Biochemist: The target is glutaredoxin-1 from Babesia: METAEISAWINDHLAKSKVVVFSRSTCPYCVKASGILMGEAPSDVTIVDLDDNPNRPAIMEYFRETTGAATVPRVFIGGKFYGDCSKTVSTLQSGELRKALQNAGCHLK

The starting binder is a nanobody: EVQLVESGGGLVQPGGSLRLSCVGSGRFSDVTITGWYRQAPGQEPEFLARIYSEDITKYADSVKGRFTISRDLAKSTVYLQMDYLKPEDTAVYYCNAFDYRLLELAWGQGTQVTVSS

Folding the sequences together gives this model.
């Protein structure tokens, strides 16, 4: 799949939900980040599983180029790259995560 | 310390049903994220189902329509109803639980499910 097709696919997801987590279902960091986000704003989170996606290598390379790492989870809030699991955990603890979710228009639980 | 104990595994014929239970030693709340996985010998672990806050569920394609995750928060229990079982469902089944307020992910010890004639 070409980079333009991957970009369009990612951006379509980002347009449909205020919070999007690109994920693999067996990754513990993905479970933690998704669990946090689903706990804070359950109606505004979409989890996109890459488990059996044949384009995963190209998607991950796109993330390396656009977010700085080819790792999961990749967390997006308000259509902008937010971070990985570490960022999600640290900003939950500091209170910055809830501010980011509010700024994106999320309905907080 | 949260401990999880799976039960309900066993030997069942193809086409049969089993209900697995996973009981936590601590309280589950609405934000306790619980899930089911399985691993057959020589295979990588496979995600099956997860239940999130507000009972939002997610299933692996391989089990969608045959397996149902549910929970009873008052009993600190998550369930996996498995219908139309096939020999390829033979595996050790594990539950996990994550309460993001505690930042702690816990796993059970596993329960064996064997589907064989």
């Amino acid at each position: 799949m070409e980079t333009a097709e991957i970009s369009a696919w990612i951006n379509d997801h980002l347009a449909k939900s205020k919070v999007v987590v690109f994920s693999r279902s067996t990754c513990p960091y993905c479970v933690k980040a998704s669990g946090i986000l689903m706990g804070e704003a359950p109606s505004d989170v979409t989890i996109v599983d890459l488990d059996d996606n044949p384009n995963r290598p190209a998607i991950m390379e796109y993330f390396r180029e656009t977010t700085g790492a080819a790792t999961v989870p990749r967390v997006f809030i308000g259509g902008k790259f937010y971070g990985d699991c570490s960022k999600t955990v640290s900003t939950l603890q500091s209170g910055e995560l809830r501010k980011a979710l509010q700024n994106a228009g999320c309905h907080l639980k | 310390e949260v401990q999880l104990v799976e039960s309900g595994g066993g030997l069942v014929q193809p086409g049969g049903s089993l209900r697995l239970s996973c009981v936590g030693s601590g309280r589950f709340s609405d934000v306790t994220i619980t899930g089911w996985y399985r691993q057959a010998p020589g295979q990588e672990p496979e995600f099956l189902a997860r239940i999130y806050s507000e009972d939002i569920t997610k299933y692996a394609d391989s089990v969608k329509g045959r397996f149902t995750i549910s929970r009873d928060l008052a009993k600190s229990t998550v369930y996996l109803q498995m219908d139309y079982l096939k020999p390829e469902d033979t595996a050790v089944y594990y539950c996990n639980a994550f309460d993001y307020r505690l930042l702690e992910l816990a796993w059970g010890q596993g329960t064996q499910v064997t589907v064989s004639s």

Numbering each chain sequentially, without an antibody scheme, how does it sit?

Structural biologist: Every structure here, like every gain, loss or unchanged result, is computed rather than measured. In CDR1, I33 lies against the target's helical G35, and D30 forms a salt bridge with target K109. In CDR2, Y52, E54 and I56 together cover target S34, M38, P42 and I47, with E54 also pairing with K109. The binder's R50 hydrogen-bonds to the target backbone at S25, and its K58 does so at I47 while pairing with target D49.

CDR3 spreads F98, Y100, L103 and L105 over the target's helical P28, K32, I36, E40, L92 and Q93. Framework residues Y37 and F47 meet the target loop at T26 and S25.

Biochemist: What happens with I56P and L105F?

Structural biologist: That mutant is a poorer predicted binder. Proline loses isoleucine's contacts with target M38 and P42, phenylalanine meets target V31 instead of P28, and the nanobody shifts. Proline may constrain CDR2 awkwardly, but either edit could be responsible. The start remains the working design.

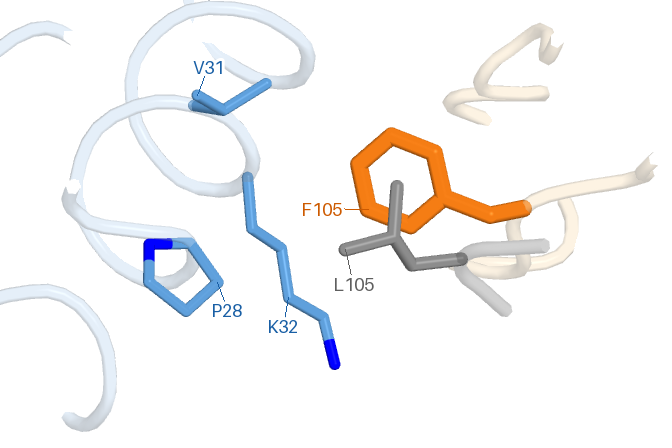
L105F beside target P28, V31 and K32, with the old side chain gray, the new one orange and target residues blue. Dashes in these pictures mark polar contacts in a single prediction; only those that persist from model to model count as bonds in the text.

Biochemist: And Y52R with E54K?

Structural biologist: They are predicted to be severely damaging, and no reliable binding arrangement emerges. Y52 covered target S34, M38 and I47, while E54 paired with target K109. Removing the ring and bringing positive charge toward that lysine could both hurt.

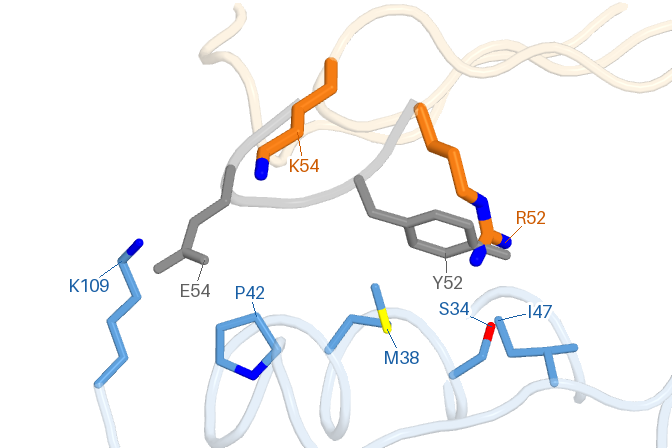
Y52R and E54K with target S34, M38, P42, I47 and K109.

Biochemist: How about D30G and L105I?

Structural biologist: The pair underperforms in silico. Isoleucine keeps target P28 and adds target V31, but glycine gives up the salt bridge to target K109, and binder I56 leaves target P42. The lost charge or a more flexible CDR1 may outweigh the added packing.

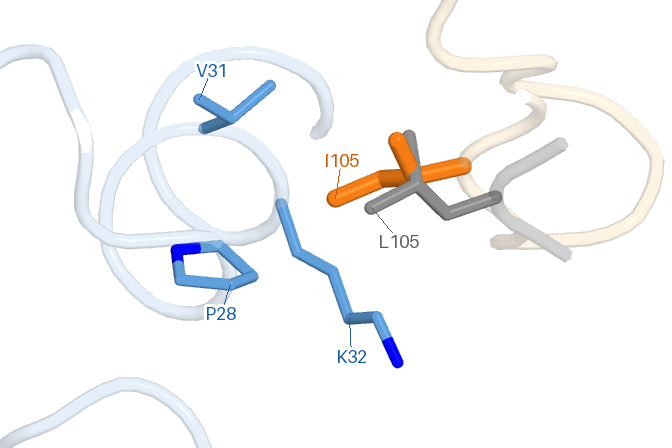
L105I beside target P28, V31 and K32.

Biochemist: What does S53T do?

Structural biologist: It is predicted to be advantageous and enters the working design. Serine only grazed target M38, G39 and K109, whereas threonine settles against G39 and K109. Its extra methyl group probably fills space beside the glycine, which has no side chain to obstruct it.

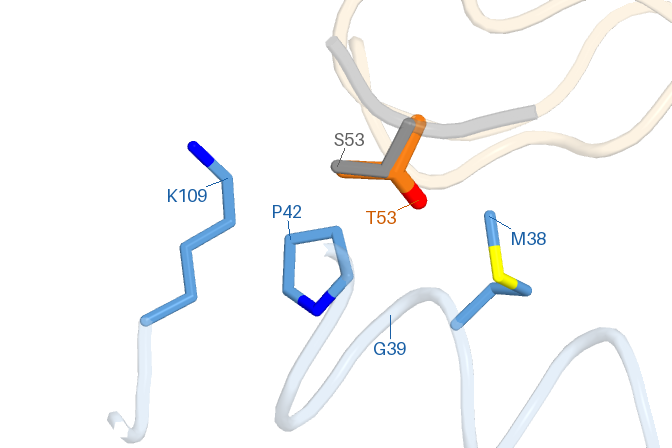
S53T among target M38, G39, P42 and K109.

Biochemist: On that background, what about R50I and K58Y?

Structural biologist: They are predicted to be tolerated, with no real gain, so neither is kept. Isoleucine loses the hydrogen bond to target S25. Tyrosine trades the salt bridge with target D49 for packing against target M38 and I47 and a hydrogen bond to the I47 backbone. The gains may offset the losses.

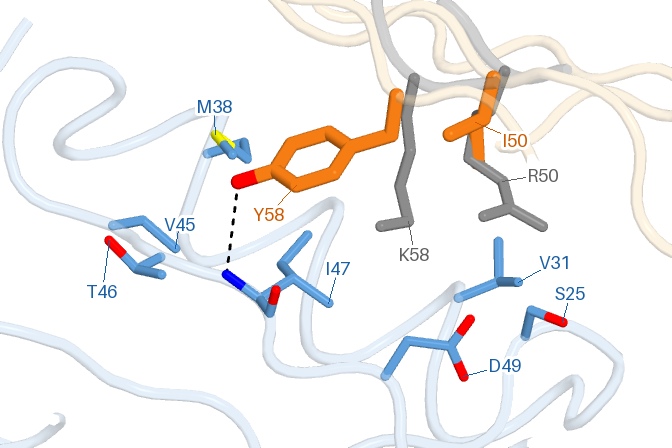
R50I and K58Y with target residues including S25, M38, I47 and D49.

Biochemist: And I33Q with T53S?

Structural biologist: This is a poorer predicted binder. Residue 33 moves from target G35 to target V31, hydrogen-bonding to its backbone, while serine surrenders threonine's packing against target G39 and K109. Undoing the earlier gain is a likely cause, leaving glutamine's own effect unclear.

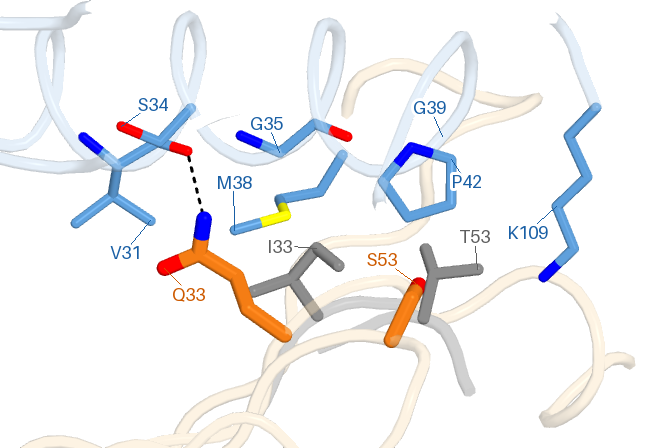
I33Q and T53S with target residues including V31, G35, G39 and K109.

Biochemist: What about R50L alone?

Structural biologist: It underperforms badly in silico. Leucine's side chain cannot replace arginine's hydrogen bond to the target S25 backbone, and the nanobody cannot be placed with confidence. Yet isoleucine was tolerated here alongside K58Y, so that bond is not the whole explanation. Side-chain shape or compensation by the tyrosine may matter.

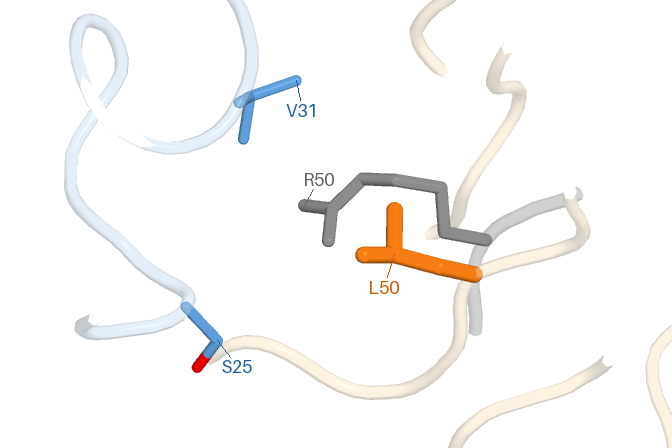
R50L near target S25 and V31.

Biochemist: How does E54N fare?

Structural biologist: It is neutral in silico and is not adopted. The salt bridge to target K109 goes, but asparagine stays against target P42, hydrogen-bonds to its backbone and reaches target M38. A negative charge here seems dispensable when a neutral polar group finds other partners.

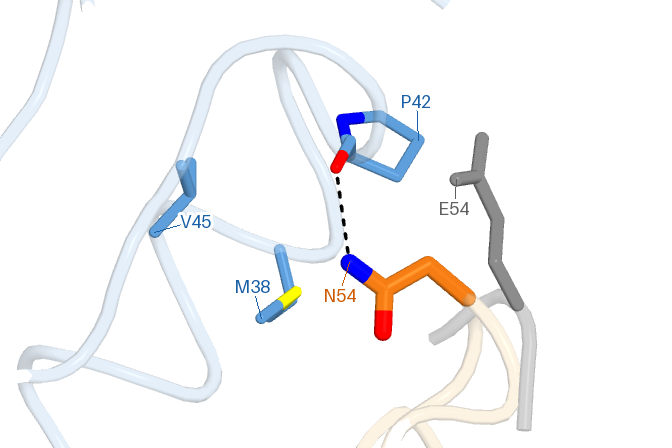
E54N with target M38, P42 and V45, the old binder laid onto the new pose.

Biochemist: And R50L combined with T53E?

Structural biologist: That mutant is a far poorer predicted binder, with no trustworthy placement. It replaces both the arginine bonded to target S25 and the threonine against target G39 and K109. Since R50L alone already causes a large drop, this says little about glutamate.

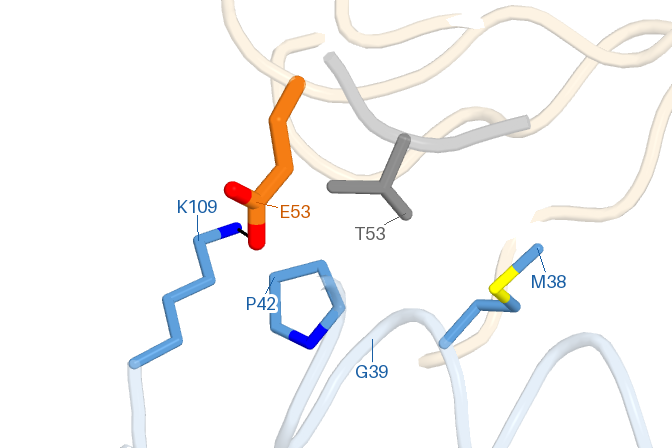
T53E with target M38, G39, P42 and K109.

Biochemist: What comes of Y100S?

Structural biologist: The edit is predicted to be damaging. Tyrosine spanned target G35, I36, G39, E40 and L92 and hydrogen-bonded to E40; serine merely brushes the glycines. It retains a hydroxyl but apparently lacks the reach and surface to use here. The binder's D30 and E54 also lose their salt bridges to target K109.

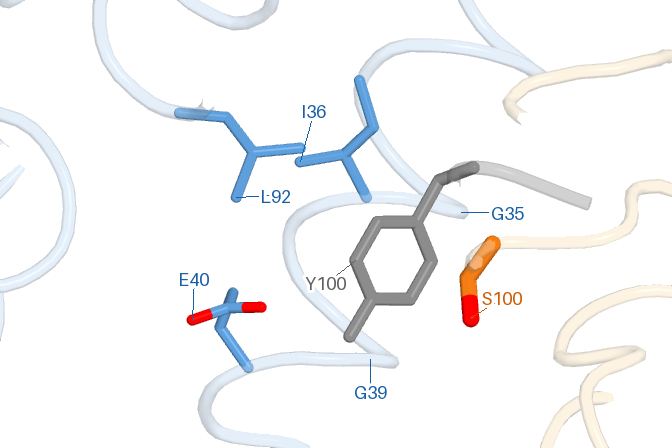
Y100S facing target G35, I36, G39, E40 and L92.

Biochemist: What about D30Y and L105T?

Structural biologist: Together they underperform in silico. Tyrosine forfeits the salt bridge to target K109 without finding a stable partner. Leucine rested on target P28 and K32, whereas the smaller, more polar threonine only skims K32. Binder Y100 also loses packing against target E40 and L92, so the cost may be spread around.

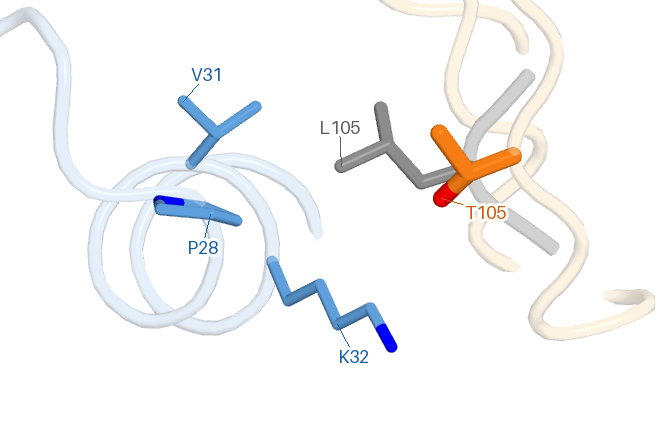
L105T beside target P28, V31 and K32.

Biochemist: And K58R?

Structural biologist: It is predicted to be tolerated, without benefit, so lysine stays. Arginine preserves the salt bridge to target D49 and adds packing and a backbone hydrogen bond at target I47. Extra contacts evidently need not improve predicted binding.

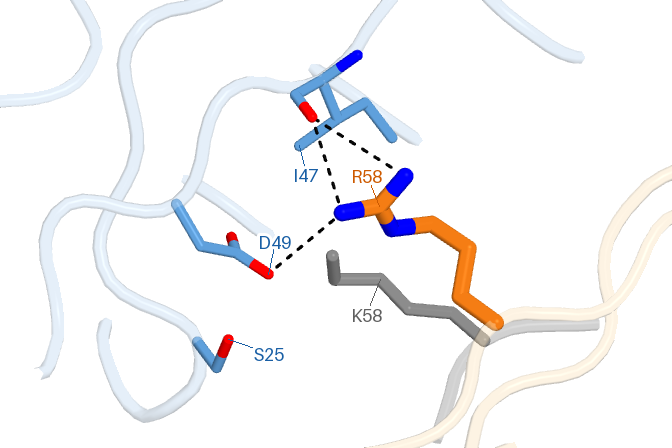
K58R with target S25, I47 and D49.

Biochemist: How do I33V and I56Y fare?

Structural biologist: This mutant outperforms the working design in silico and replaces it. Valine eases away from target G35, while tyrosine keeps target M38 and exchanges P42 for I47. Nearby, binder V31 gains target G39, binder Y52 gains target S34, and binder T53 gains target M38. A broad ring plausibly suits the hydrophobic methionine and isoleucine, though neither edit can be credited separately.

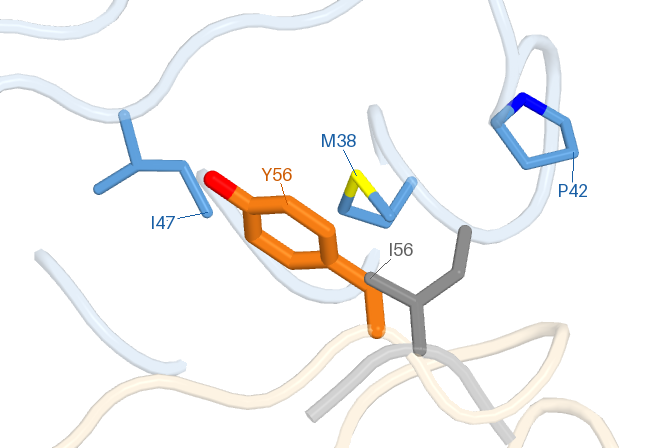
I56Y beside target M38, P42 and I47.

Biochemist: What about F98I with L105S?

Structural biologist: They make a poorer predicted binder. Phenylalanine lay against target K32 and G35, while isoleucine just grazes target V31; serine loses leucine's contact with target P28. Shrinking both side chains probably leaves this helical surface poorly covered.

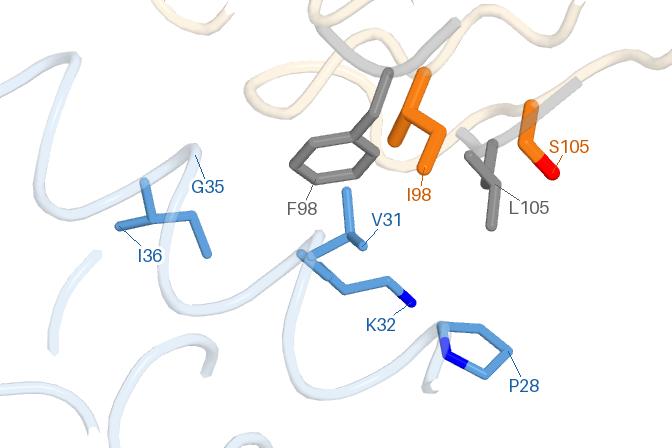
F98I and L105S with target P28, V31, K32, G35 and I36.

Biochemist: And Y52L?

Structural biologist: It is predicted to be highly damaging. Leucine retains target M38 but loses S34 and I47, and neighbouring binder T53 comes away from target M38, P42 and K109. Hydrophobicity alone seems insufficient: the ring may both span the patch and position the surrounding loop.

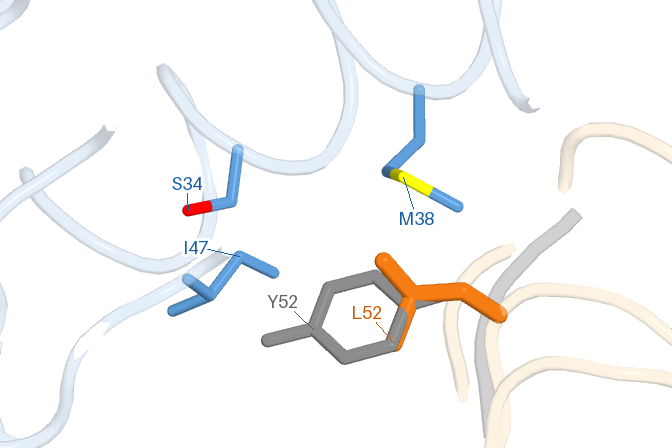
Y52L facing target S34, M38 and I47.

Biochemist: What do Y56K and L103T do?

Structural biologist: They underperform in silico. Lysine keeps target M38 and hydrogen-bonds to the target backbone at P42 and V45, but abandons I47. Threonine loses leucine's packing against target V89 and Q93. Polar groups must shed water to bond, so the new interactions may not repay the lost packing.

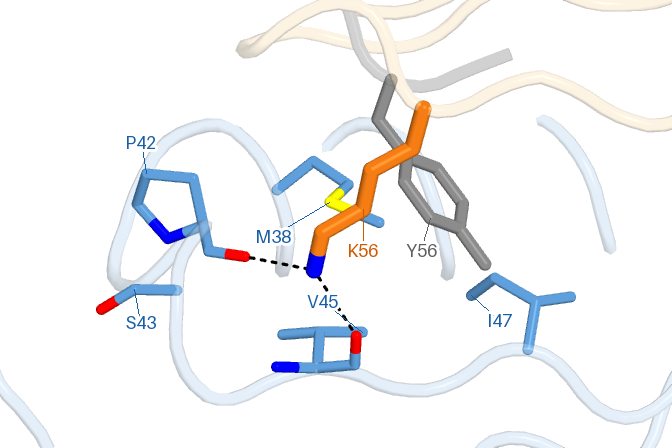
Y56K with target M38, P42, S43, V45 and I47.

Biochemist: How about T57I and L102I?

Structural biologist: The result is a better predicted binder and becomes the working design. Neither position touches the target consistently, before or after. Elsewhere, binder V31 gains target K109, binder Y56 hydrogen-bonds to the target I47 backbone, and binder F98 gains target I36, while the binder's T53 and E54 lose some packing. The loops may settle differently, but direct contacts do not explain the gain.

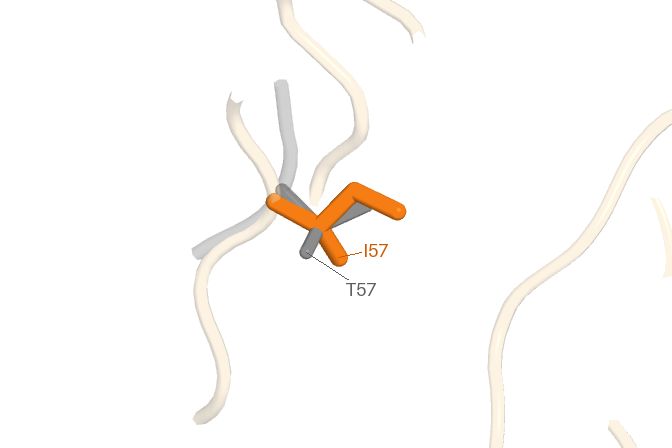
T57I, with no target residue close enough to be drawn.

Biochemist: And D30W with V31N in the binder?

Structural biologist: Predicted binding is essentially unchanged, and neither edit is kept. Tryptophan replaces the salt bridge with packing against target G39, P42 and K109. Asparagine loses valine's hold on G39 and K109, so the large ring may be taking over that surface.

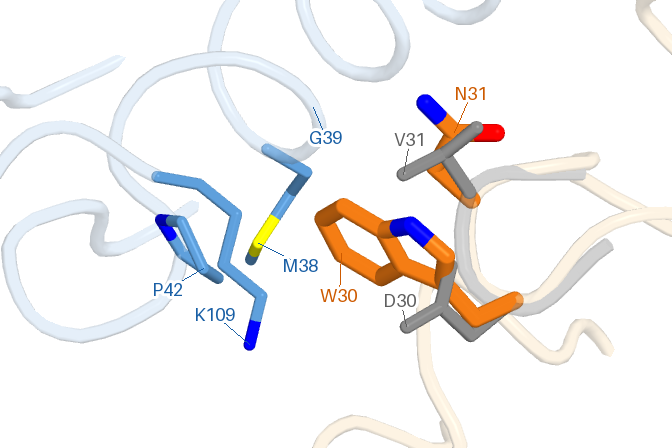
D30W and V31N with target M38, G39, P42 and K109.

Biochemist: What about binder V31N with Y100K?

Structural biologist: The pair is predicted to be tolerated, and the working design stands. Asparagine swaps valine's packing for a hydrogen bond to target K109. Lysine loses target L92 but still lies along target I36 and G39, and forms a salt bridge with target E40. Unlike serine, it seems long enough to do much of tyrosine's job.

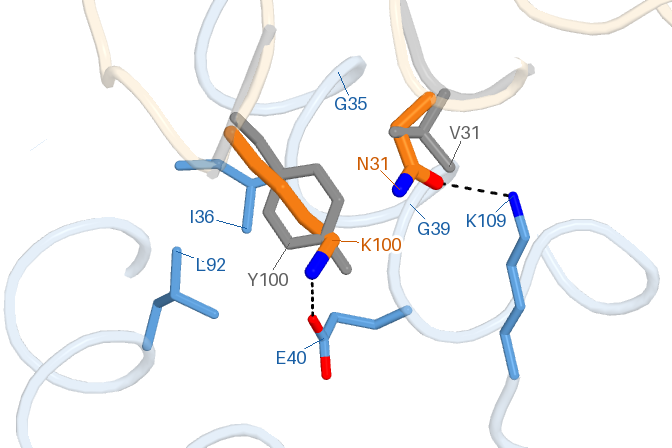
Y100K and V31N with target residues including I36, G39, E40 and K109.

Biochemist: Which design comes out best overall?

Structural biologist: The one carrying I33V, S53T, I56Y, T57I and L102I. It is a far better predicted binder than the start, with a confidently modelled interface: EVQLVESGGGLVQPGGSLRLSCVGSGRFSDVTVTGWYRQAPGQEPEFLARIYTEDYIKYADSVKGRFTISRDLAKSTVYLQMDYLKPEDTAVYYCNAFDYRILELAWGQGTQVTVSS

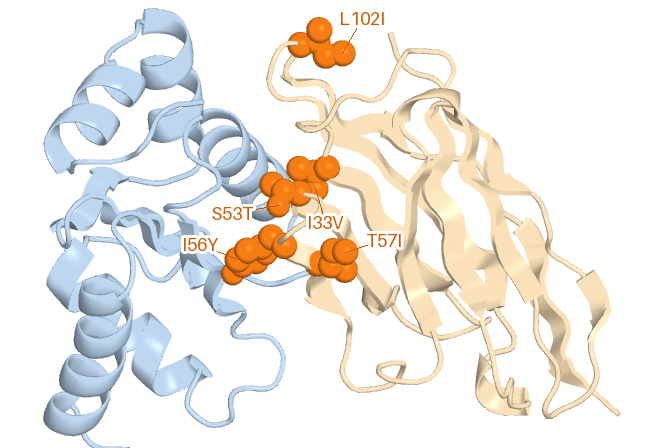
The whole final complex, with the target pale blue, the binder pale orange and side chains that differ from the start as orange spheres.

Biochemist: So what does this target want from a binder?

Structural biologist: The predictions favor aromatic coverage of target M38 and I47, most clearly from binder Y52 and probably from Y56, with threonine preferred to serine at binder position 53. Along the target's helices, they favor a long side chain at binder position 100 that crosses target I36 and G39 and offers E40 a hydrogen bond or positive charge. The binder's hydrophobic F98, L103 and L105 look worth keeping, although that evidence comes from paired edits.

The charged contacts appear more negotiable. Binder positions 30, 54 and 58 can give up their salt bridges in mutants that make replacement contacts. The predictions argue against leucine for the binder's R50 or Y52, serine for its Y100, and combinations that shrink the CDR3 side chains lying on the helices or replace a CDR2 tyrosine with a positive charge.